# Side chains at the interface of a minibinder and ElaA

The binder covers a mixed surface on the bacterial protein ElaA. Acidic loops border a stretch of aliphatic and aromatic side chains, alongside a glycine-rich segment and several basic residues.

Target sequence: MLDIKVKKFNELTIQELYSLLKLRSEIFVVEQDCVYQDLDGKDTKSLHVIGLKNNEVVAYTRIFKPGDYFDIASIGRVAVHKDHRKYGYGKDIMHASINAVNDKFKEQKIKISAQTYLNKFYTELGFEAIGEGYLEDGIPHIAMVKE

Starting binder sequence: GARELFREIEEILREIHRYARRLRRFVLPPDFKRARRIAFRKAYGLLFGYYNGTYPNGLDEEDRRQLREFLEEMRRFLRRSKRLLRRLERQ

A model of the two together, with the target as the first chain:
């Protein structure tokens, strides 16, 4: 029963923006002990796919039209709050993100950069691995494309 | 099967986080910090996949082997964390 909204940057309320950035910081910086510039200047041009529970963002992606991140449409910053991991919200937010790429950008083709441990998760959503694997900070990754 | 392995991953991850909090006041070796970051990112990805249906029919033999290897990697890293904390606290 996740309430999912798709918003432009300027359509986010201040509370929604704070909540999604708090989630990204918690997942990508704090939990993963990874110092990097998560706020990379690209959030103003993406659509924000936010999954809400009790007015807090508990699941999230950002999506880009072709050319804004990859040469085709893309989904990134896939995150689910640690206290909400057991409810399938990762699949829910990915479905909503795929639908938003189709509906908002009129694109079918979507590229992601995925940890190889998540291959089966993304394959079930219709993505297929392309090219050779690579390491990102010592962790195997591979590009995957959904047609 | 799968539930037990992923429960073990969660437990070890909590322990590594506990030691990470105790270690934060020290200057840590860069290779230790890199190894910790790798462990956290791998564990997060595996748990994310598990809870979002990566293994609907359970684990095949290769998945089970890879998860056991990762659990041993995490166990080794936890021991490394404990030894490092003990060394640094003596200073």
């Amino acid at each position: 029963m996740l309430d999912i909204k798709v918003k432009k940057f300027n359509e986010l309320t201040i509370q929604e923006l704070y909540s999604l950035l708090k989630l990204r910081s918690e997942i990508f910086v704090v939990e993963q002990d990874c110092v990097y510039q998560d706020l990379d200047g690209k959030d103003t041009k993406s659509l924000h796919v936010i999954g809400l529970k009790n007015n807090e963002v508990v699941a999230y992606t950002r999506i880009f039209k072709p050319g804004d991140y990859f040469d085709i449409a893309s989904i990134g910053r896939v995150a689910v709050h640690k206290d909400h991991r057991k409810y399938g919200y990762g699949k829910d937010i990915m479905h909503a993100s795929i639908n938003a790429v189709n509906d908002k950008f009129k694109e079918q083709k979507i590229k992601i950069s995925a940890q190889t441990y998540l291959n089966k998760f993304y394959t079930e959503l219709g993505f297929e691995a392309i090219g050779e694997g690579y390491l990102e900070d010592g962790i195997p990754h591979i590009a995957m494309v959904k047609e | 099967g799968a539930r037990e392995l992923f429960r073990e991953i969660e437990e070890i991850l909590r322990e590594i986080h506990r030691y990470a909090r105790r270690l934060r006041r020290f200057v840590l070796p860069p290779d230790f910090k890199r190894a910790r970051r790798i462990a956290f990112r791998k564990a997060y990805g595996l748990l994310f996949g598990y809870y979002n249906g990566t293994y609907p029919n359970g684990l095949d033999e290769e998945d089970r082997r890879q998860l056991r290897e990762f659990l041993e990697e995490m166990r080794r890293f936890l021991r490394r964390s404990k030894r490092l904390l003990r060394r640094l606290e003596r200073q």

This 91-residue minibinder meets ElaA mainly through its second helix. All structures and outcomes here come from computer prediction, not measurement. Each mutant is made from, and compared with, the running best, initially the starting binder.

## 1. Positions 52 and 55

The first mutant combines N to W at position 52 with Y to E at position 55. N52, in helix 2, lies against target G88, G90 and F121 and hydrogen bonds to the backbone of G90 and K91. Loop residue Y55 grazes target K120.

If tested, this pair should come out behind the running best. No reliable bound arrangement emerges. Tryptophan may be too large to substitute for the amide, although either replacement could be responsible.

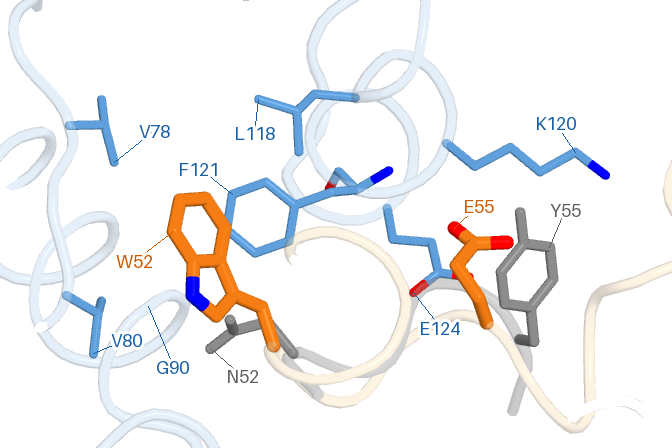
N to W at 52 and Y to E at 55 near target G90, K120 and F121, with old side chains gray, new ones orange and target residues blue. The close-ups each come from a single predicted structure, whose polar contacts are dashed; the description keeps to bonds found in a majority of the models.

## 2. Position 52

N to Y at position 52, alone, exchanges the backbone-bonding amide for a phenol ring.

In the prediction, this appears to impair binding. The binder's placement is again uncertain, suggesting that the site beside target G90 suits a compact amide better than a ring.

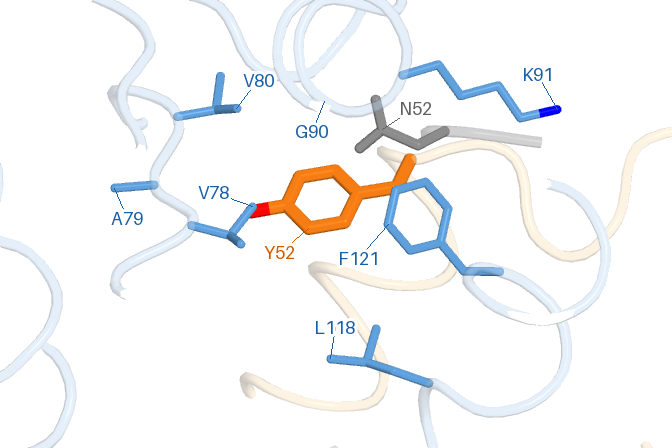
N to Y at 52 near target G90, K91 and F121.

## 3. Positions 34 and 60

R to N at position 34 accompanies D to Y at position 60. R34, in helix 2, brushes target D137, while loop residue D60 forms a salt bridge with target K120.

The expected outcome is no real change in binding. N34 has no stable partner, Y60 only skims target K120, and binder Y44 gains contact with target Q32. The D60 bridge seems dispensable here.

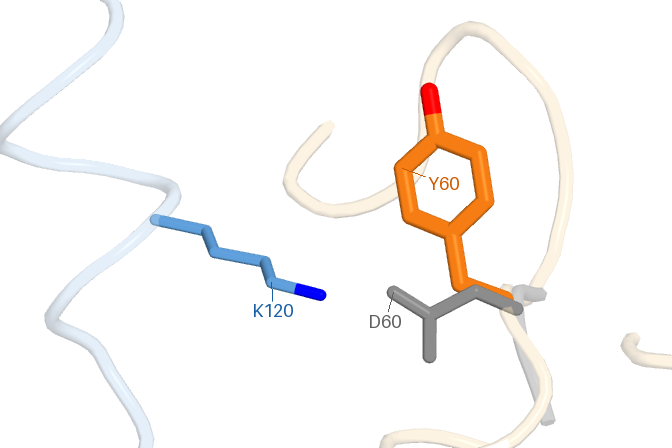
D to Y at 60 beside target K120.

## 4. Position 45

G to M at position 45 adds a side chain where helix 2 lightly meets target Q115 and L118.

The binder bearing methionine is predicted to perform like the running best. M45 rests against both residues, so there seems to be room, but filling it brings no evident benefit.

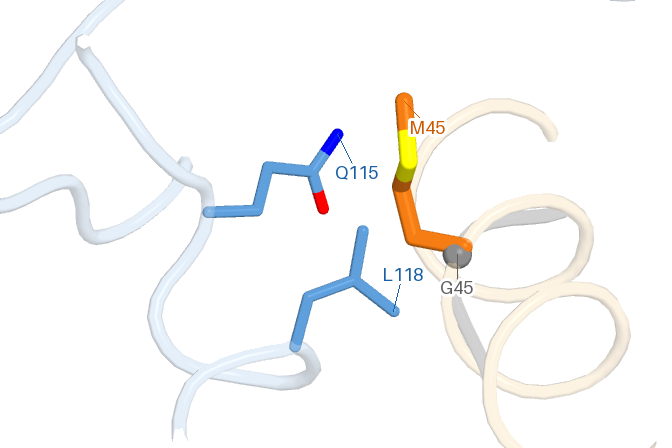
G to M at 45 beside target Q115 and L118.

## 5. Positions 37 and 49

Helix 2 receives R to Y at position 37 and G to I at position 49. R37 contacts target D33 and C34 and forms a salt bridge with D137. G49 just reaches target L118.

In a test, this mutant should trail the running best. Y37 keeps target C34 and D137 but loses the bridge, while I49 meets target Y117 and L118. Binder T54 and G58 gain hydrogen bonds, but Y44 loses target R85 and F48 loses target V80. Either lost charge or a shifted helix could explain the cost.

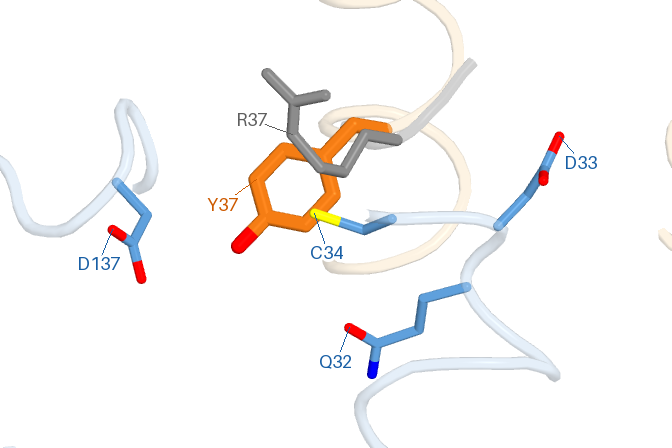
R to Y at 37 among target D33, C34 and D137.

## 6. Position 63

D to Y at position 63 removes a helix 3 carboxylate that pairs with target K120.

As modelled, the replacement appears to weaken binding, and the binder cannot be placed with confidence. This salt bridge may matter more than the one from binder D60.

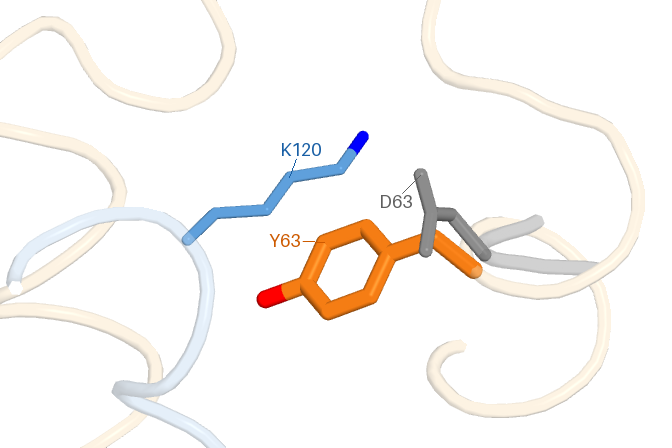
D to Y at 63 beside target K120.

## 7. Positions 45 and 55

G to V at position 45 comes with Y to W at position 55. G45 makes faint contact with target Q115 and L118, as Y55 does with target K120.

The computed outcome is essentially unchanged binding. V45 sits against target Q115, Y117 and L118, while W55 remains peripheral. Again, extra contact need not mean improvement.

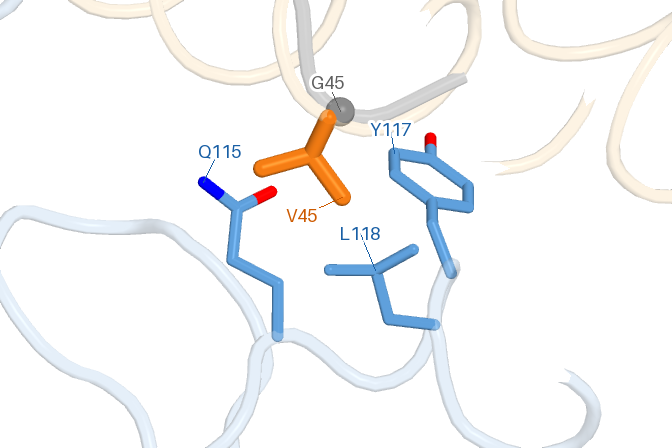
G to V at 45 near target Q115, Y117 and L118.

## 8. Positions 34 and 46

Next come R to K at position 34 and L to F at position 46. R34 grazes target D137, and L46, also in helix 2, leans on target Y117.

The binder bearing both is expected to match the running best. K34 finds no lasting contact, and F46 keeps target Y117. One hydrophobic group apparently stands in for another in this setting.

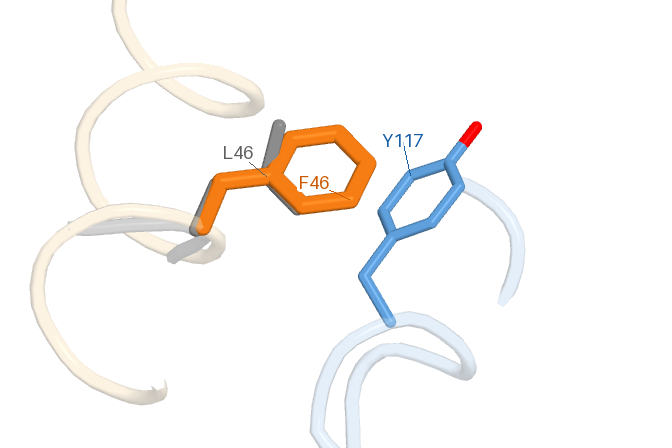
L to F at 46 beside target Y117.

## 9. Position 54

T to V at position 54 swaps a hydroxyl for a methyl in a loop residue touching target K120.

If tested, it should finish level with the running best. V54 also reaches target F121, and the backbone of binder N52 gains a hydrogen bond to target K91. These additions seem too modest to matter here.

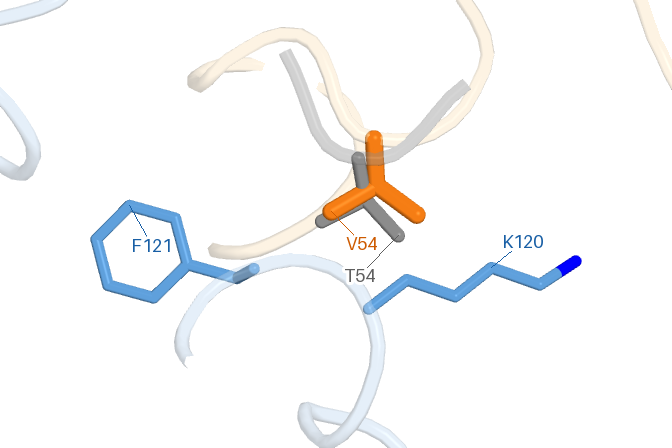
T to V at 54 beside target K120 and F121.

## 10. Positions 40 and 43

F to Y at position 40 joins A to S at position 43, both in helix 2. F40 covers target Q32 and D33, whereas A43 has no regular partner.

The pair appears to have no effect on predicted binding. Y40 keeps the same neighbours and S43 gains none, so the added hydroxyls probably contribute little.

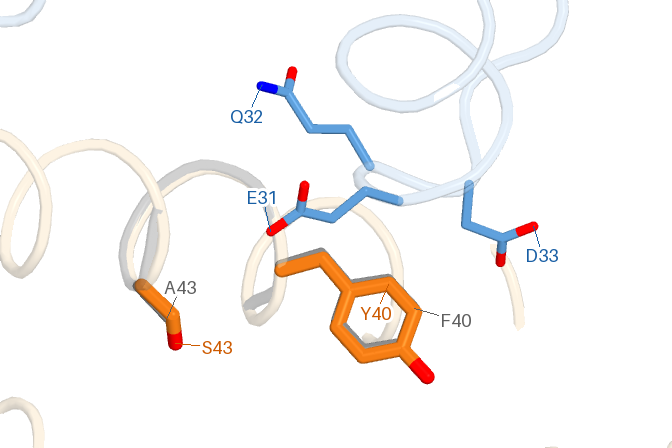
F to Y at 40 and A to S at 43, with target E31, Q32 and D33.

## 11. Positions 45 and 70

This mutant carries G to A at position 45 and F to V at position 70. G45 skims target Q115 and L118, while F70, in helix 3, makes no consistent target contact.

The predicted outcome is a large gain in binding, and both replacements enter the running best. A45 meets target L118, V70 reaches target Y117, and binder R34 forms a salt bridge with target D137. Alanine may stabilize the helix, and the smaller valine may let helix 3 settle closer. Neither is tried alone, so the credit belongs to the pair.

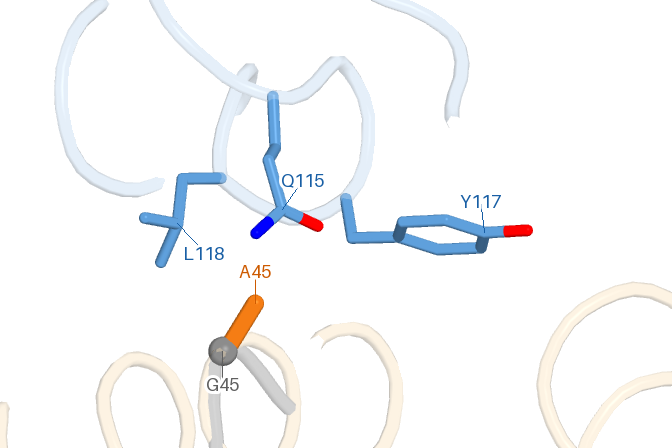
G to A at 45 near target Q115, Y117 and L118.

## 12. Positions 40 and 46

F to L at position 40 is paired with L to Y at position 46. F40 lies on target Q32 and D33, and L46 on target Y117.

The binder bearing these is predicted to underperform the running best. L40 retains only target Q32. Y46 keeps target Y117, but binder V70 loses it, and binder R34 loses its bridge. The larger residue at 46 may crowd helix 3, though leucine could contribute.

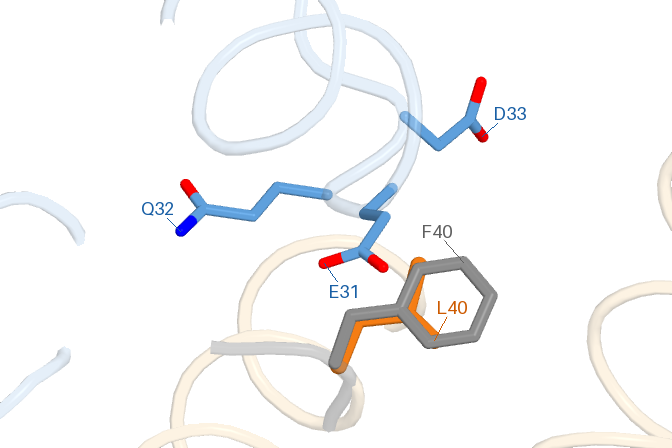
F to L at 40 near target E31, Q32 and D33.

## 13. Positions 42 and 52

Here K to F at position 42 accompanies N to T at position 52. K42, in helix 2, contacts target Y117 and I139, and N52 bonds to the target backbone at G90 and K91.

Together they appear to impair modelled binding severely, leaving no dependable structure of the complex. Threonine may be too short to reproduce the amide's bonds, but its effect cannot be separated from phenylalanine's.

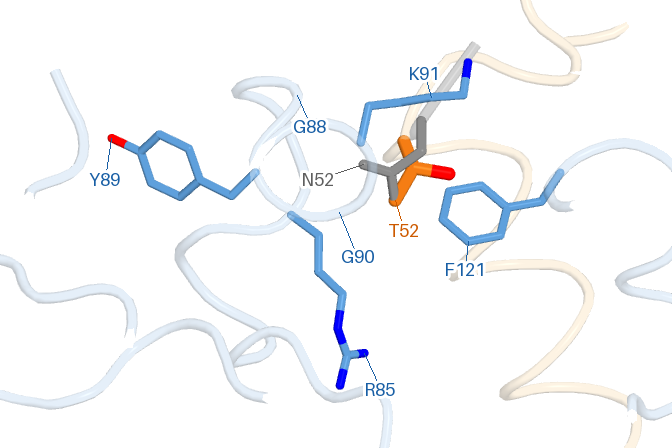
N to T at 52 near target G90, K91 and F121.

## 14. Position 46

L to F at position 46 now comes alone, altering the leucine that rests on target Y117.

The expected outcome is a loss of binding. F46 still touches that tyrosine, so the contacts offer no explanation. Its tolerance in mutant 8 may depend on the different binder residues at 34, 45 and 70.

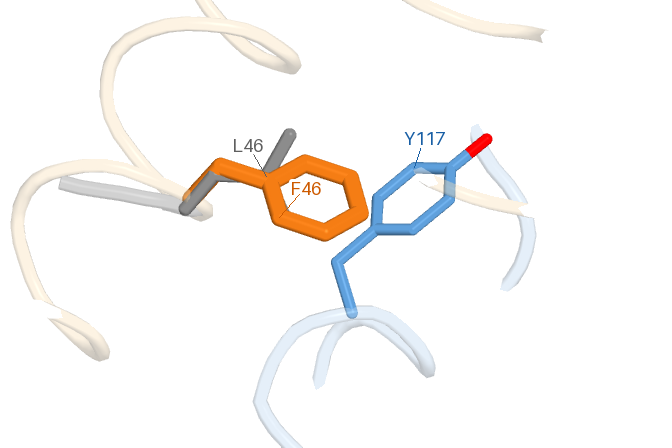
L to F at 46 next to target Y117.

## 15. Positions 40 and 42

The replacements are F to Q at position 40 and K to Y at position 42. F40 contacts target Q32 and D33, and K42 spans target Y117 and I139.

If tested, this mutant should fall behind the running best. Y42 adds target P140, but Q40 makes only glancing contacts, and binder R34 and R37 lose their bridges to target D137. Those losses plausibly outweigh the addition.

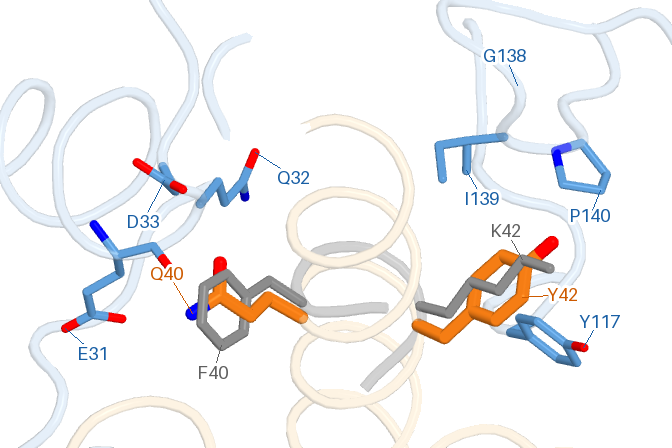
K to Y at 42 and F to Q at 40, with target Q32, D33, Y117, I139 and P140.

## 16. Position 40

F to I at position 40 replaces the ring over target Q32 and D33 with a branched aliphatic group.

This appears to improve predicted binding, and I40 joins the running best. It contacts target Q32, while H17, in binder helix 1, gains a hydrogen bond to the backbone of target E31. Isoleucine's shape may allow that closer approach.

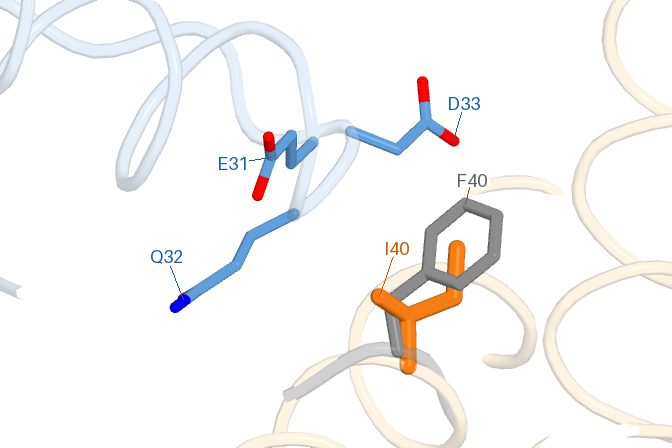
F to I at 40 near target E31, Q32 and D33.

## 17. Positions 41 and 52

R to K at position 41 comes with N to M at position 52. R41, in helix 2, touches target Q32 and I139 and pairs with D137. N52 holds the target backbone at G90 and K91.

The computed outcome is a large loss of binding. K41 lacks the salt bridge despite keeping the charge. M52 contacts target V80, R85, G90 and F121 without hydrogen bonding, and binder E10 loses a bridge to target K86. Nonpolar contact apparently cannot compensate for these polar interactions.

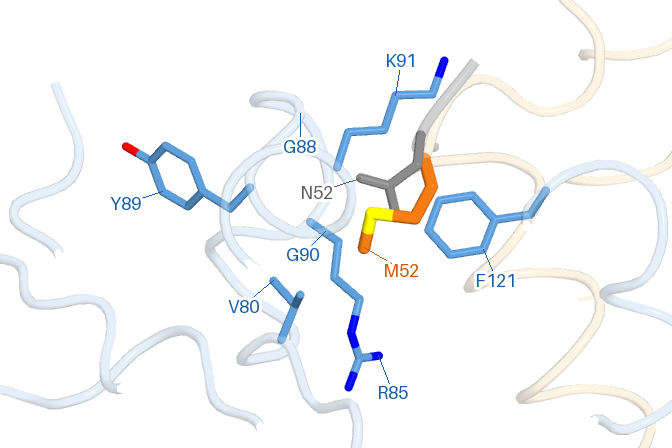
N to M at 52 among target V80, R85, G90 and F121.

## 18. Positions 54 and 56

The loop receives T to V at position 54 and P to K at position 56. T54 lies against target K120, and P56 brushes target E124.

The binder bearing both is predicted to outperform the running best, and takes its place. V54 adds target F121, while K56 has no fixed partner. Since valine alone is neutral in mutant 9, the gain may involve removing proline, adding charge or the changed background.

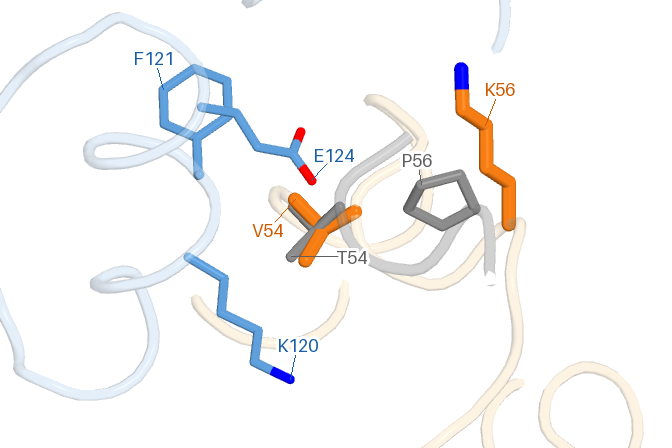
T to V at 54 and P to K at 56, with target K120, F121 and E124.

## 19. Positions 38 and 54

I to N at position 38 is combined with V to K at position 54. I38, in helix 2, rests on target I139, and V54 on target K120 and F121.

If tested, this mutant should come out far behind the running best. Its position on the target is unresolved. Both replacements remove hydrophobic side chains, and K54 may also repel target K120.

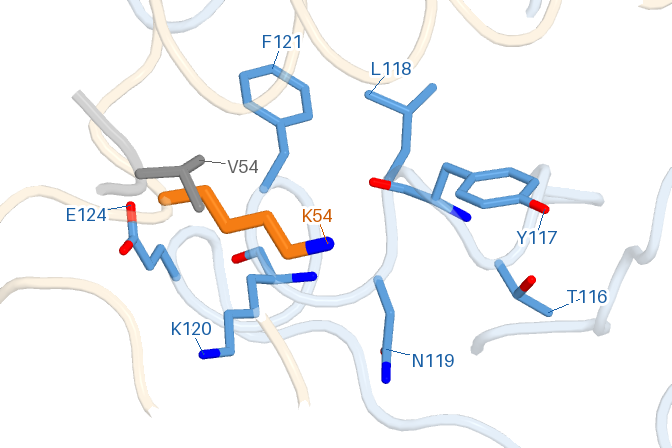
V to K at 54, laid onto the earlier design's pose, near target K120, F121 and E124.

## What ElaA wants from a binder

The best design is mutant 18, predicted to bind far better than the start. It carries I40, A45, V54, K56 and V70.

Final sequence: GARELFREIEEILREIHRYARRLRRFVLPPDFKRARRIAIRKAYALLFGYYNGVYKNGLDEEDRRQLREVLEEMRRFLRRSKRLLRRLERQ

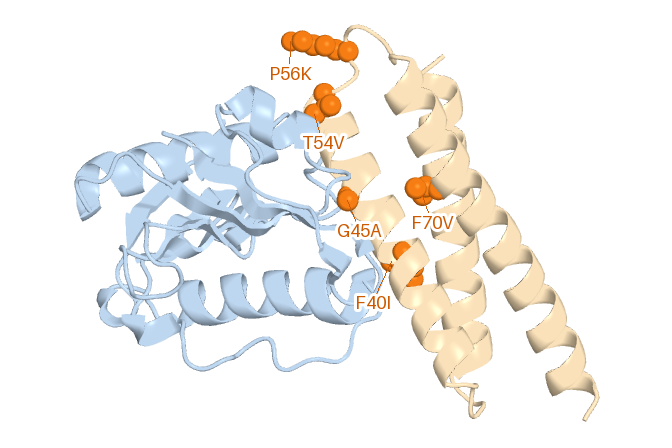
The final complex, with the target pale blue, the binder pale orange and side chains that differ from the start as orange spheres.

The predictions favor complementary charges: binder arginines at 34, 37 and 41 facing target D137, R36 facing target D33, and aspartate, especially at 63, facing target K120. They also favor asparagine at 52, bonded to the target backbone at G90 and K91.

Binder Y44, F48 and Y51 supply broad aromatic contact, though none is varied. Around them, the predictions favor modest hydrophobic side chains: isoleucine at 40, leucine at 46 and, on evidence from paired replacements, isoleucine at 38, alanine at 45 and valine at 54 and 70.

The clearest things to avoid are replacing N52, putting tyrosine at 63, and placing a ring at 46 once A45 and V70 are present. Less certainly, because they occur only in pairs, the predictions also disfavor rings at 42, lysine at 54 and losing arginine at 37 or 41.